# A minibinder for a DUF721 domain-containing protein

The target was a DUF721 domain-containing protein from Actinomycetes.

Target sequence: MANGRVFGQWSTLVGAEIAEHAQPMSLNNGELTVRASSTAWATQLRLLQRQLLARIAAGVGHGVVTRMRIQGPTAPSWRKGPKHIPGRGPRDTYG

Starting binder sequence: PVNVKGLSKKTLIRLIARVIDRKLGFSNVEEDLEANPEVIDAYVDMYREDLEEVAEEEGVSPNQ

In silico complex, binder last:
């Protein structure tokens, strides 16, 4: 589970201040997607992106994360309607 | 804008870079700030107290 080190060591890799305002969402083919808690934090993360990548490489090894995608605050309801195969359990089973 | 009323843009960028280094541990960001001036307002909003502190420490007085 090589990718789990990035998620499990996130606060150590980027520092507590950043970890409180940015969450790693996924890591695919070397691209780490990070969601920031505000537009200002997203802007700051994009500015620091190269140095963040260097810290991650120092912590978990080169080649694990080679680029970052920074997302701003996400509205949970941005999902489109179910036109496609659902990738989860049954719809509308929650109370 | 803060830099018009009290600090030059260059001075503000240097103070922001110092705050980023102190708070987050990143250095050498001044060129990126100069290339992306639209981010300066966000940094002022996020770090106003820290910027005032480092300005006082450096003795910065933009309009003396």
């Amino acid at each position: 589970m090589a990718n789990g080190r990035v998620f499990g060591q996130w606060s150590t890799l980027v520092g507590a201040e950043i970890a409180e305002h940015a969450q790693p969402m996924s890591l695919n083919n070397g691209e780490l997607t990070v969601r920031a808690s505000s537009t200002a934090w997203a802007t700051q993360l994009r500015l620091l992106q190269r140095q963040l990548l260097a810290r991650i490489a120092a912590g978990v090894g080169h080649g694990v994360v080679t680029r970052m995608r920074i997302q701003g605050p996400t509205a949970p309801s941005w999902r489109k309607g179910p036109k496609h195969i659902p990738g989860r359990g049954p719809r509308d089973t929650y109370g | 804008p803060v830099n018009v009323k009290g600090l030059s843009k260059k001075t503000l960028i240097r103070l922001i870079a110092r705050v980023i280094d102190r708070k987050l541990g990143f250095s050498n960001v001044e060129e990126d700030l100069e290339a992306n001036p639209e981010v300066i307002d966000a940094y002022v909003d996020m770090y106003r107290e820290d910027l005032e502190e480092v300005a006082e420490e450096e003795g910065v007085s933009p309009n003396q």

All structures and binding effects described here were computed and would need experiments to confirm them.

## The binder's first loop and its flanking helices

The first trial changed binder Leu24 to Phe in helix 1, and Gly25 to Asp and Ser27 to Ala in the following loop. Leu24 had touched target Glu17, and backbone hydrogen bonds had linked positions 24 and 25 to target Arg55 and position 27 to target Gln51. The model suggested lower affinity, so the starting design remained the parent sequence. Phe24 additionally reached target Ile18, Trp41 and Gln44, but Ala27 lost its hydrogen bond. A less favorable loop shape may have outweighed the added packing.

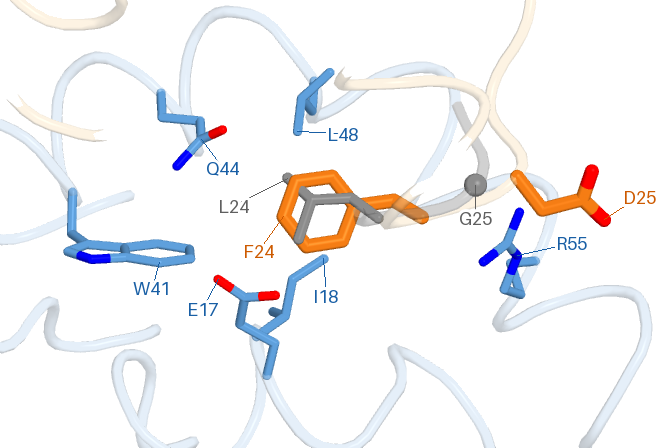
Leu24 to Phe and Gly25 to Asp, with old side chains gray, new ones orange, and target residues, including Glu17, Trp41 and Arg55, blue. Only one of the repeated predictions is pictured each time, with dashes for its possible hydrogen bonds; the text counts only contacts that most of the models share.

The second trial changed Asp32 to Ile in helix 2 and Tyr43 to Phe in helix 3. Both old residues had touched target Leu47, and the tyrosine had hydrogen-bonded to target Gln44. The predicted outcome was a gain in binding, and this variant became the parent sequence. Ile32 offered target Leu47 a nonpolar partner, plausibly a better match than a carboxylate, while Phe43 stayed against Gln44 without the hydrogen bond. Elsewhere, binder Lys23 formed a salt bridge with target Glu17 and Leu24 reached target Trp41, though Leu33 left target Leu47. Neither change could be credited alone.

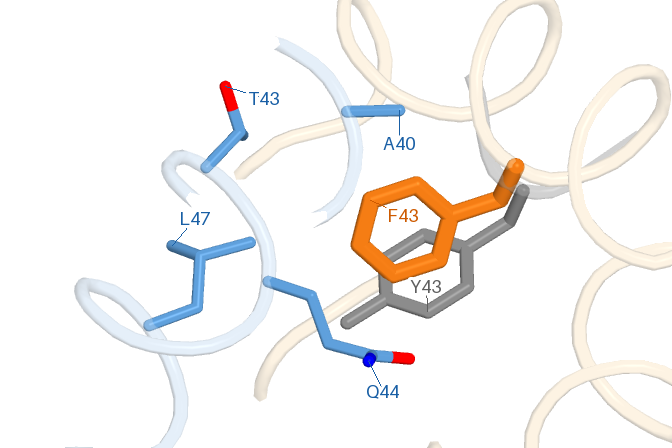
Tyr43 to Phe beside target Thr43, Gln44 and Leu47.

The third trial changed Phe26 to Met in the loop and Arg48 to Met in helix 3. Phe26 had rested among target Ile18, Leu48, Gln51, Leu52 and Arg55, whereas Arg48 had no lasting contact. Predicted binding was judged better, and both changes were carried forward. Met26 kept all those partners except Ile18, and Met48 stayed off the target. A flexible nonpolar chain may have fitted better than a rigid ring, but the contacts did not explain the gain.

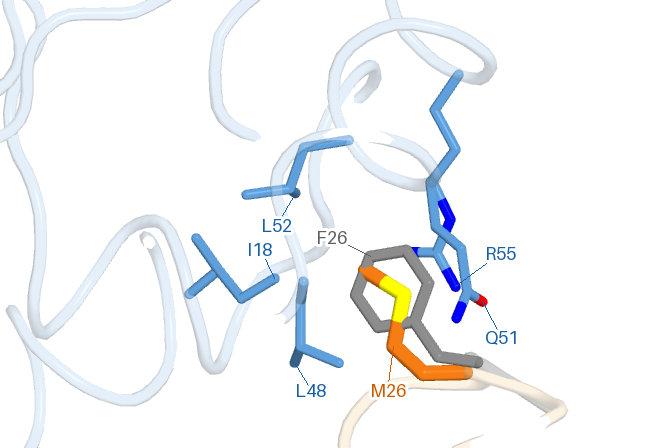
Phe26 to Met among target Ile18, Leu48, Gln51, Leu52 and Arg55.

The fourth trial changed Asn36 to Phe, in the loop before helix 3, and Val39 to Asn within that helix. Both had touched target Leu47, and the valine also Thr43. The model suggested much lower affinity, and the changes were dropped. Both new residues still met Leu47, but Asn39 lost target Thr43 and binder Leu24 lost target Trp41. A polar amide was probably a poor substitute for valine's methyl groups.

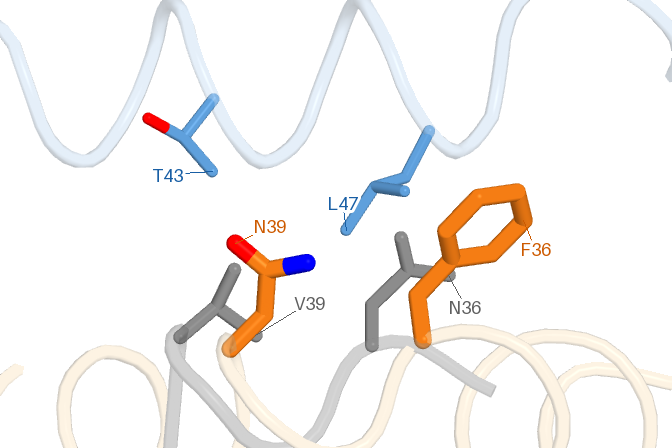
Val39 to Asn and Asn36 to Phe beside target Thr43 and Leu47.

## Contacts around target Gln51, Arg55 and Trp41

The fifth trial changed Leu7 to Tyr near the binder's amino terminus, Ser27 to Gln, and Glu30 to Asp in helix 2. Only Ser27 had engaged the target, through the backbone bond to Gln51. The computed outcome was no real change in binding, and the parent sequence stood. Gln27 kept that bond, as an interaction made by the backbone could allow.

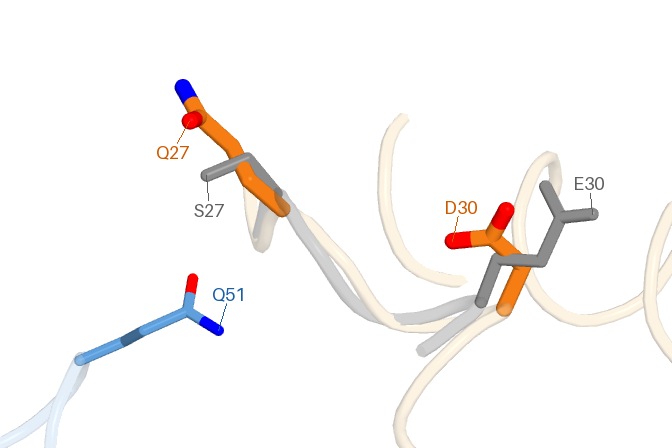
Ser27 to Gln and Glu30 to Asp, with target Gln51.

The sixth trial changed Gly25 to Glu and Met26 to Lys. The glycine had bonded to target Arg55, and the methionine had covered the patch around target Leu48 and Leu52. Predicted binding was judged far worse than for the parent sequence, which was retained. The variant could not be placed reliably on the target. A charge among leucines, or the loss of glycine's backbone freedom, could have been responsible.

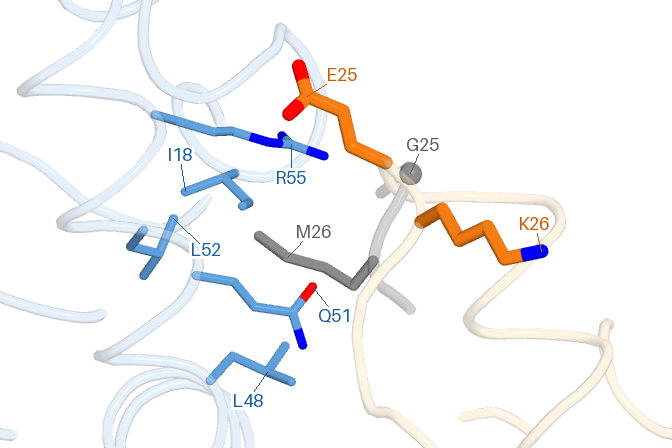
Met26 to Lys and Gly25 to Glu, overlaid on the parent's pose, near target Leu48, Leu52 and Arg55.

The seventh trial changed Met26 to Gln, Val39 to Gln and Tyr47 to Lys. Met26 and Val39 had lain against the target's leucines, while Tyr47, in helix 3, had touched and hydrogen-bonded to target Gln44. The model suggested far weaker affinity, and the variant was discarded. No dependable binding arrangement emerged, perhaps because separate packing sites had become more polar at once.

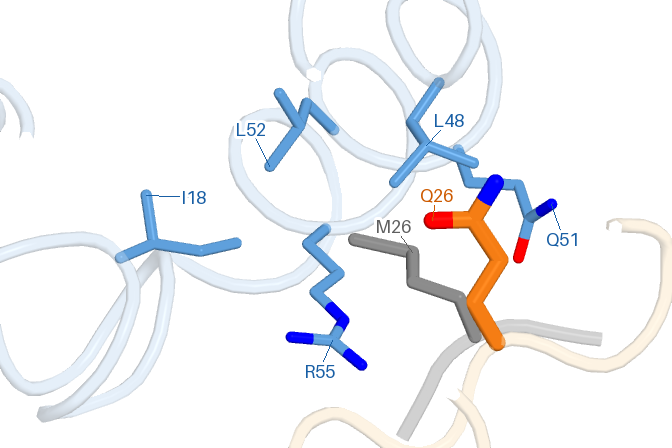
Met26 to Gln, overlaid on the parent's pose, near target Leu48, Gln51 and Leu52.

The eighth trial changed Ser27 to Lys, Met46 to Glu in helix 3, and Ser61 to Glu in the tail. Ser27 had bonded to target Gln51, Met46 had touched target Ala40, Trp41 and Gln44, and Ser61 had no steady partner. The predicted outcome was a large loss of binding, so none was kept. Lys27 retained the backbone bond. Glu46 hydrogen-bonded to Trp41 but lost Ala40 and Gln44, suggesting that a new polar bond could not repay lost nonpolar packing.

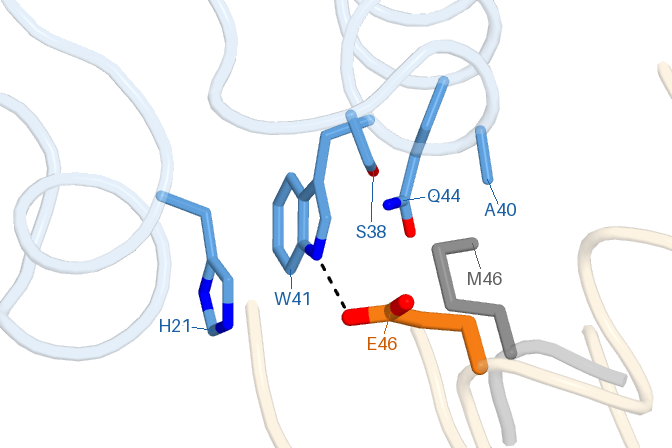
Met46 to Glu beside target Ala40, Trp41 and Gln44.

The ninth trial changed Lys10 to Arg in helix 1, Ser27 to Gln, and Glu52 to Gln in helix 3. Of these, only Ser27 had a regular partner, target Gln51. Predicted binding was judged better, and the variant became the parent sequence. Gln27 preserved the backbone bond and the other two stayed off the target, leaving the gain unexplained by contacts. Gln27 had also appeared in the neutral fifth trial, so it could not simply take the credit.

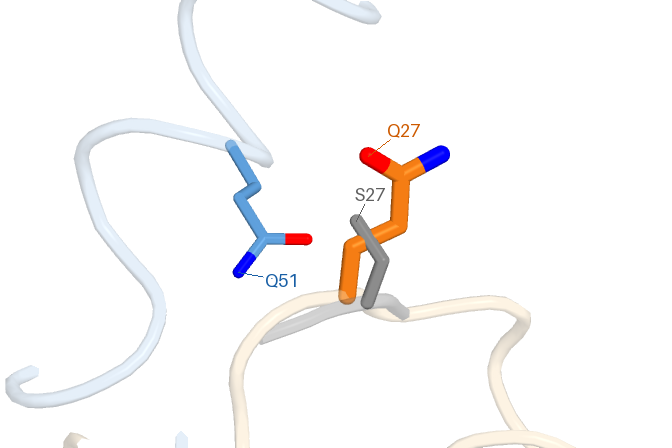
Ser27 to Gln beside target Gln51.

## The helices facing target Glu17 and Leu47

The tenth trial changed Lys23 to Tyr in helix 1 and Val39 to Tyr. The lysine had formed the salt bridge with target Glu17, and the valine had touched target Thr43 and Leu47. The model suggested much lower affinity, and the parent sequence stayed. Tyr23 only grazed Glu17, while Tyr39 kept valine's partners. Both the lost charge pair and the added bulk were plausible causes.

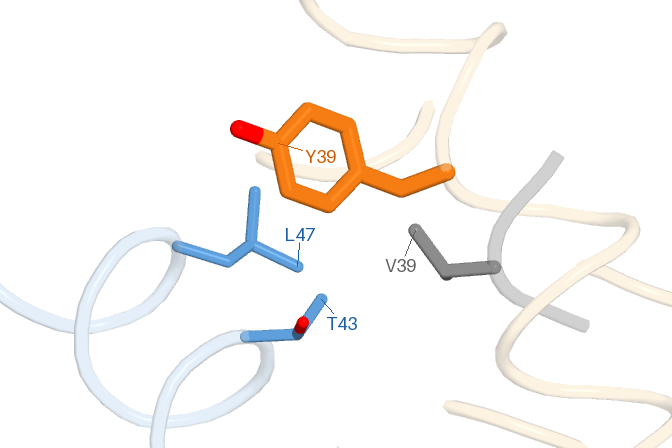
Val39 to Tyr beside target Thr43 and Leu47.

The eleventh trial changed Leu24 to Tyr and Val39 to Leu. Leu24 had nestled against target Glu17, Ile18 and Trp41, and Val39 against target Thr43 and Leu47. The computed outcome was a large loss of binding, and neither change survived. The modelled placement was uncertain, but both replacements were larger and may have crowded closely fitted sites.

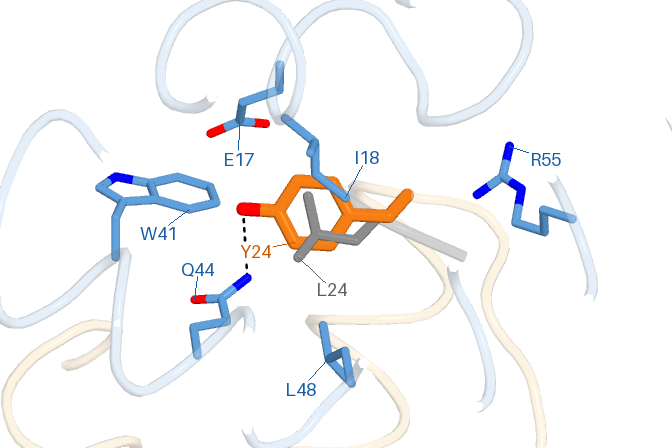
Leu24 to Tyr near target Glu17, Ile18 and Trp41.

The twelfth trial changed Lys23 to Tyr and Met46 to Ile, replacing the partners of target Glu17 and of the patch around target Trp41. Predicted binding was judged far worse, and the variant was set aside. No trustworthy complex resulted. Tyrosine could not supply the salt bridge, and branched isoleucine may have lacked methionine's reach.

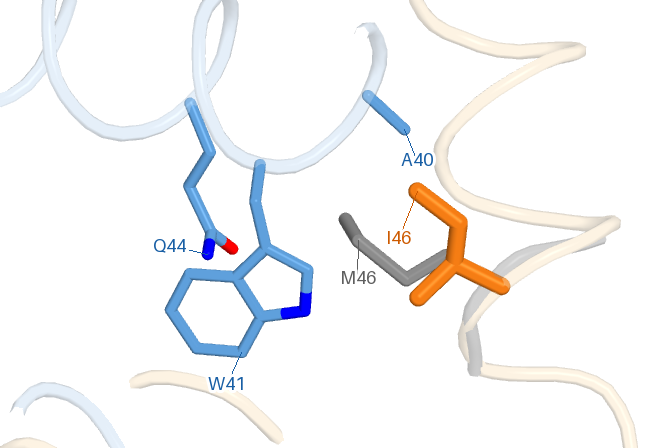
Met46 to Ile, overlaid on the parent's pose, beside target Ala40, Trp41 and Gln44.

The thirteenth trial changed Val39 to Met and Tyr47 to His. The valine had faced target Thr43 and Leu47, and the tyrosine target Gln44. The model suggested sharply reduced affinity, leaving the parent sequence in place. Met39 kept the same neighbors, while His47 kept the hydrogen bond but lost the packing. Binder Lys23 also lost its salt bridge, hinting that the whole binder sat differently.

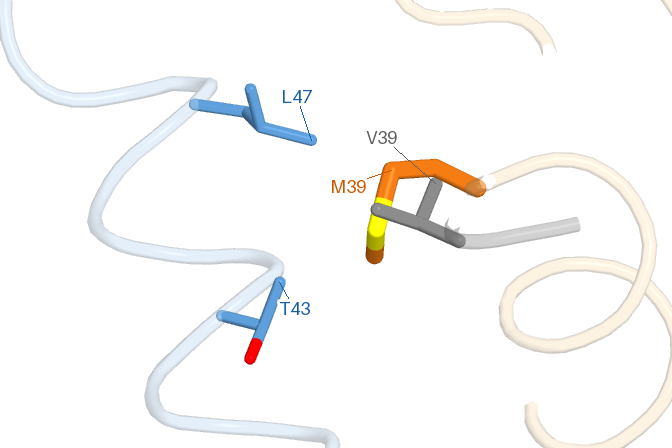
Val39 to Met beside target Thr43 and Leu47.

## Target Gln44 and the neighboring nonpolar patches

The fourteenth trial changed Ile32 to Phe and Tyr47 to Thr, whose old side chains had touched target Leu47 and Gln44, respectively. The predicted outcome was a steep loss of binding, and both were rejected. The binder's position could not be established. Threonine was probably too short to reach Gln44, and the phenyl ring may have fitted poorly.

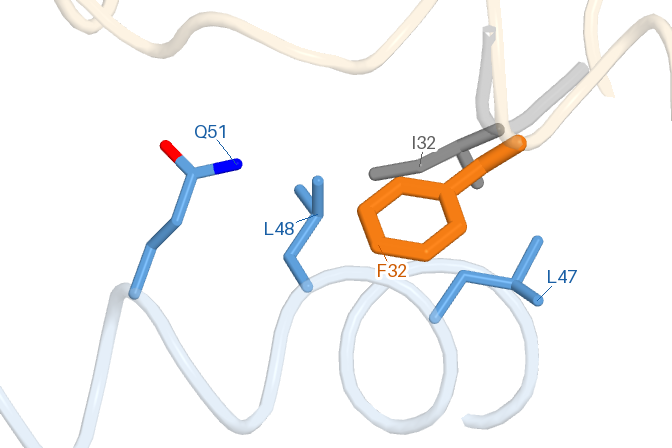
Ile32 to Phe, overlaid on the parent's pose, near target Leu47, Leu48 and Gln51.

The fifteenth trial changed Phe43 to Tyr and Tyr47 to Leu. Both rings had lain against target Gln44, and Phe43 also against target Thr43. Predicted binding was judged far worse, and the parent sequence was kept. Tyr43 regained its original hydrogen bond to Gln44, but the new leucine made no steady contact. The restored bond apparently could not replace what binder Tyr47 had supplied.

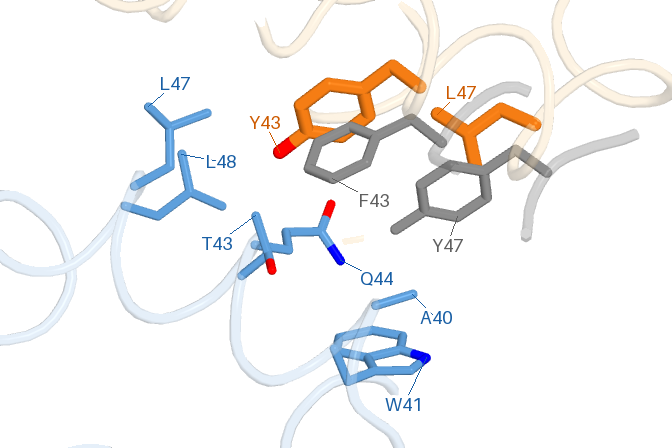
Phe43 to Tyr and Tyr47 to Leu near target Thr43, Gln44 and Leu47.

The sixteenth trial changed Leu24 to His and Phe43 to Asn. Leu24 had touched target Glu17, Ile18 and Trp41, and Phe43 target Thr43 and Gln44. The model suggested much weaker affinity, and neither change was adopted. His24 missed Trp41, Asn43 traded packing for a hydrogen bond to Gln44, and the binder's loop loosened from target Arg55. Polar replacements again seemed to cost useful packing.

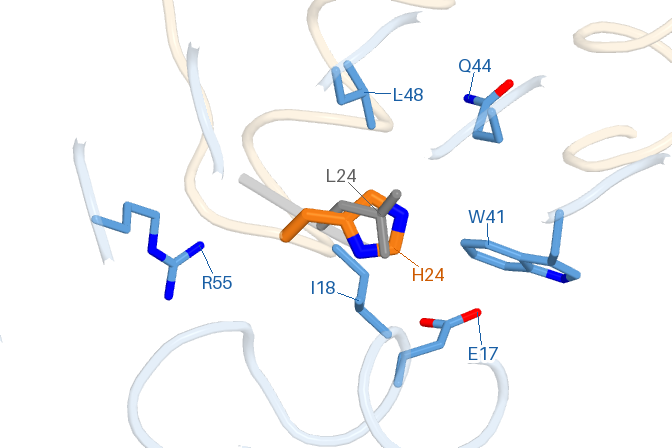
Leu24 to His near target Glu17, Ile18, Trp41 and Arg55.

The seventeenth trial changed Lys23 to Arg and Met26 to Gln, replacing the partners of target Glu17 and of the patch around target Leu48. The computed outcome was a large loss of binding, so the parent sequence remained. Arg23 touched Glu17 without a salt bridge, Gln26 lost target Leu48 and Arg55, and binder Gly25 lost its backbone bond. Positive charge alone did not preserve the bridge, and glutamine was probably too polar for methionine's site.

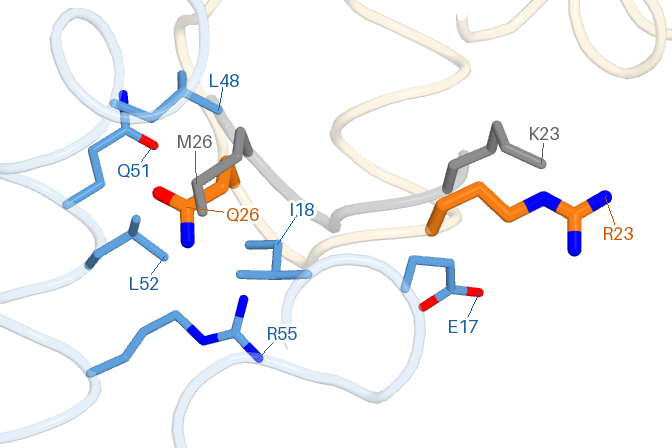
Met26 to Gln and Lys23 to Arg near target Glu17, Leu48, Leu52 and Arg55.

## The interface as a whole

The best design came from the ninth trial and was predicted to bind far better than the start. It carried Lys10 to Arg, Phe26 to Met, Ser27 to Gln, Asp32 to Ile, Tyr43 to Phe, Arg48 to Met and Glu52 to Gln.

Final binder sequence: PVNVKGLSKRTLIRLIARVIDRKLGMQNVEEILEANPEVIDAFVDMYMEDLQEVAEEEGVSPNQ

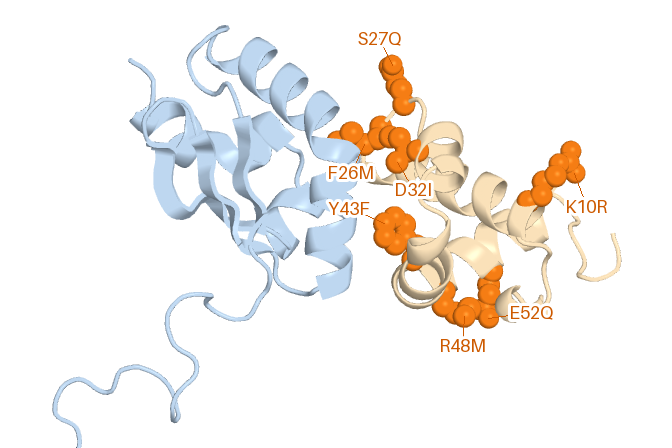
The final complex, with the target pale blue, the binder pale orange, and side chains that differ from the start as orange spheres.

Because changes always came in groups, preferences at single positions remained inferences. In the binder's helix 1 and following loop, the predictions favored lysine at 23 for target Glu17, leucine at 24 for target Ile18 and Trp41, and flexible, nonpolar methionine at 26 for target Leu48 and Leu52. Glycine at 25 and the more tolerant position 27 supplied backbone bonds to target Arg55 and Gln51.

In helices 2 and 3, they favored aliphatic isoleucine at 32 and compact valine at 39 against target Leu47, methionine at 46 over target Ala40 and Trp41, and aromatic rings against target Gln44: phenylalanine at 43 and hydrogen-bonding tyrosine at 47. They disfavored variants with rings at 23 or 24, acids at 25, polar or charged residues at 26, larger or polar residues at 39, acidic or branched residues at 46, or any tested replacement of binder Tyr47.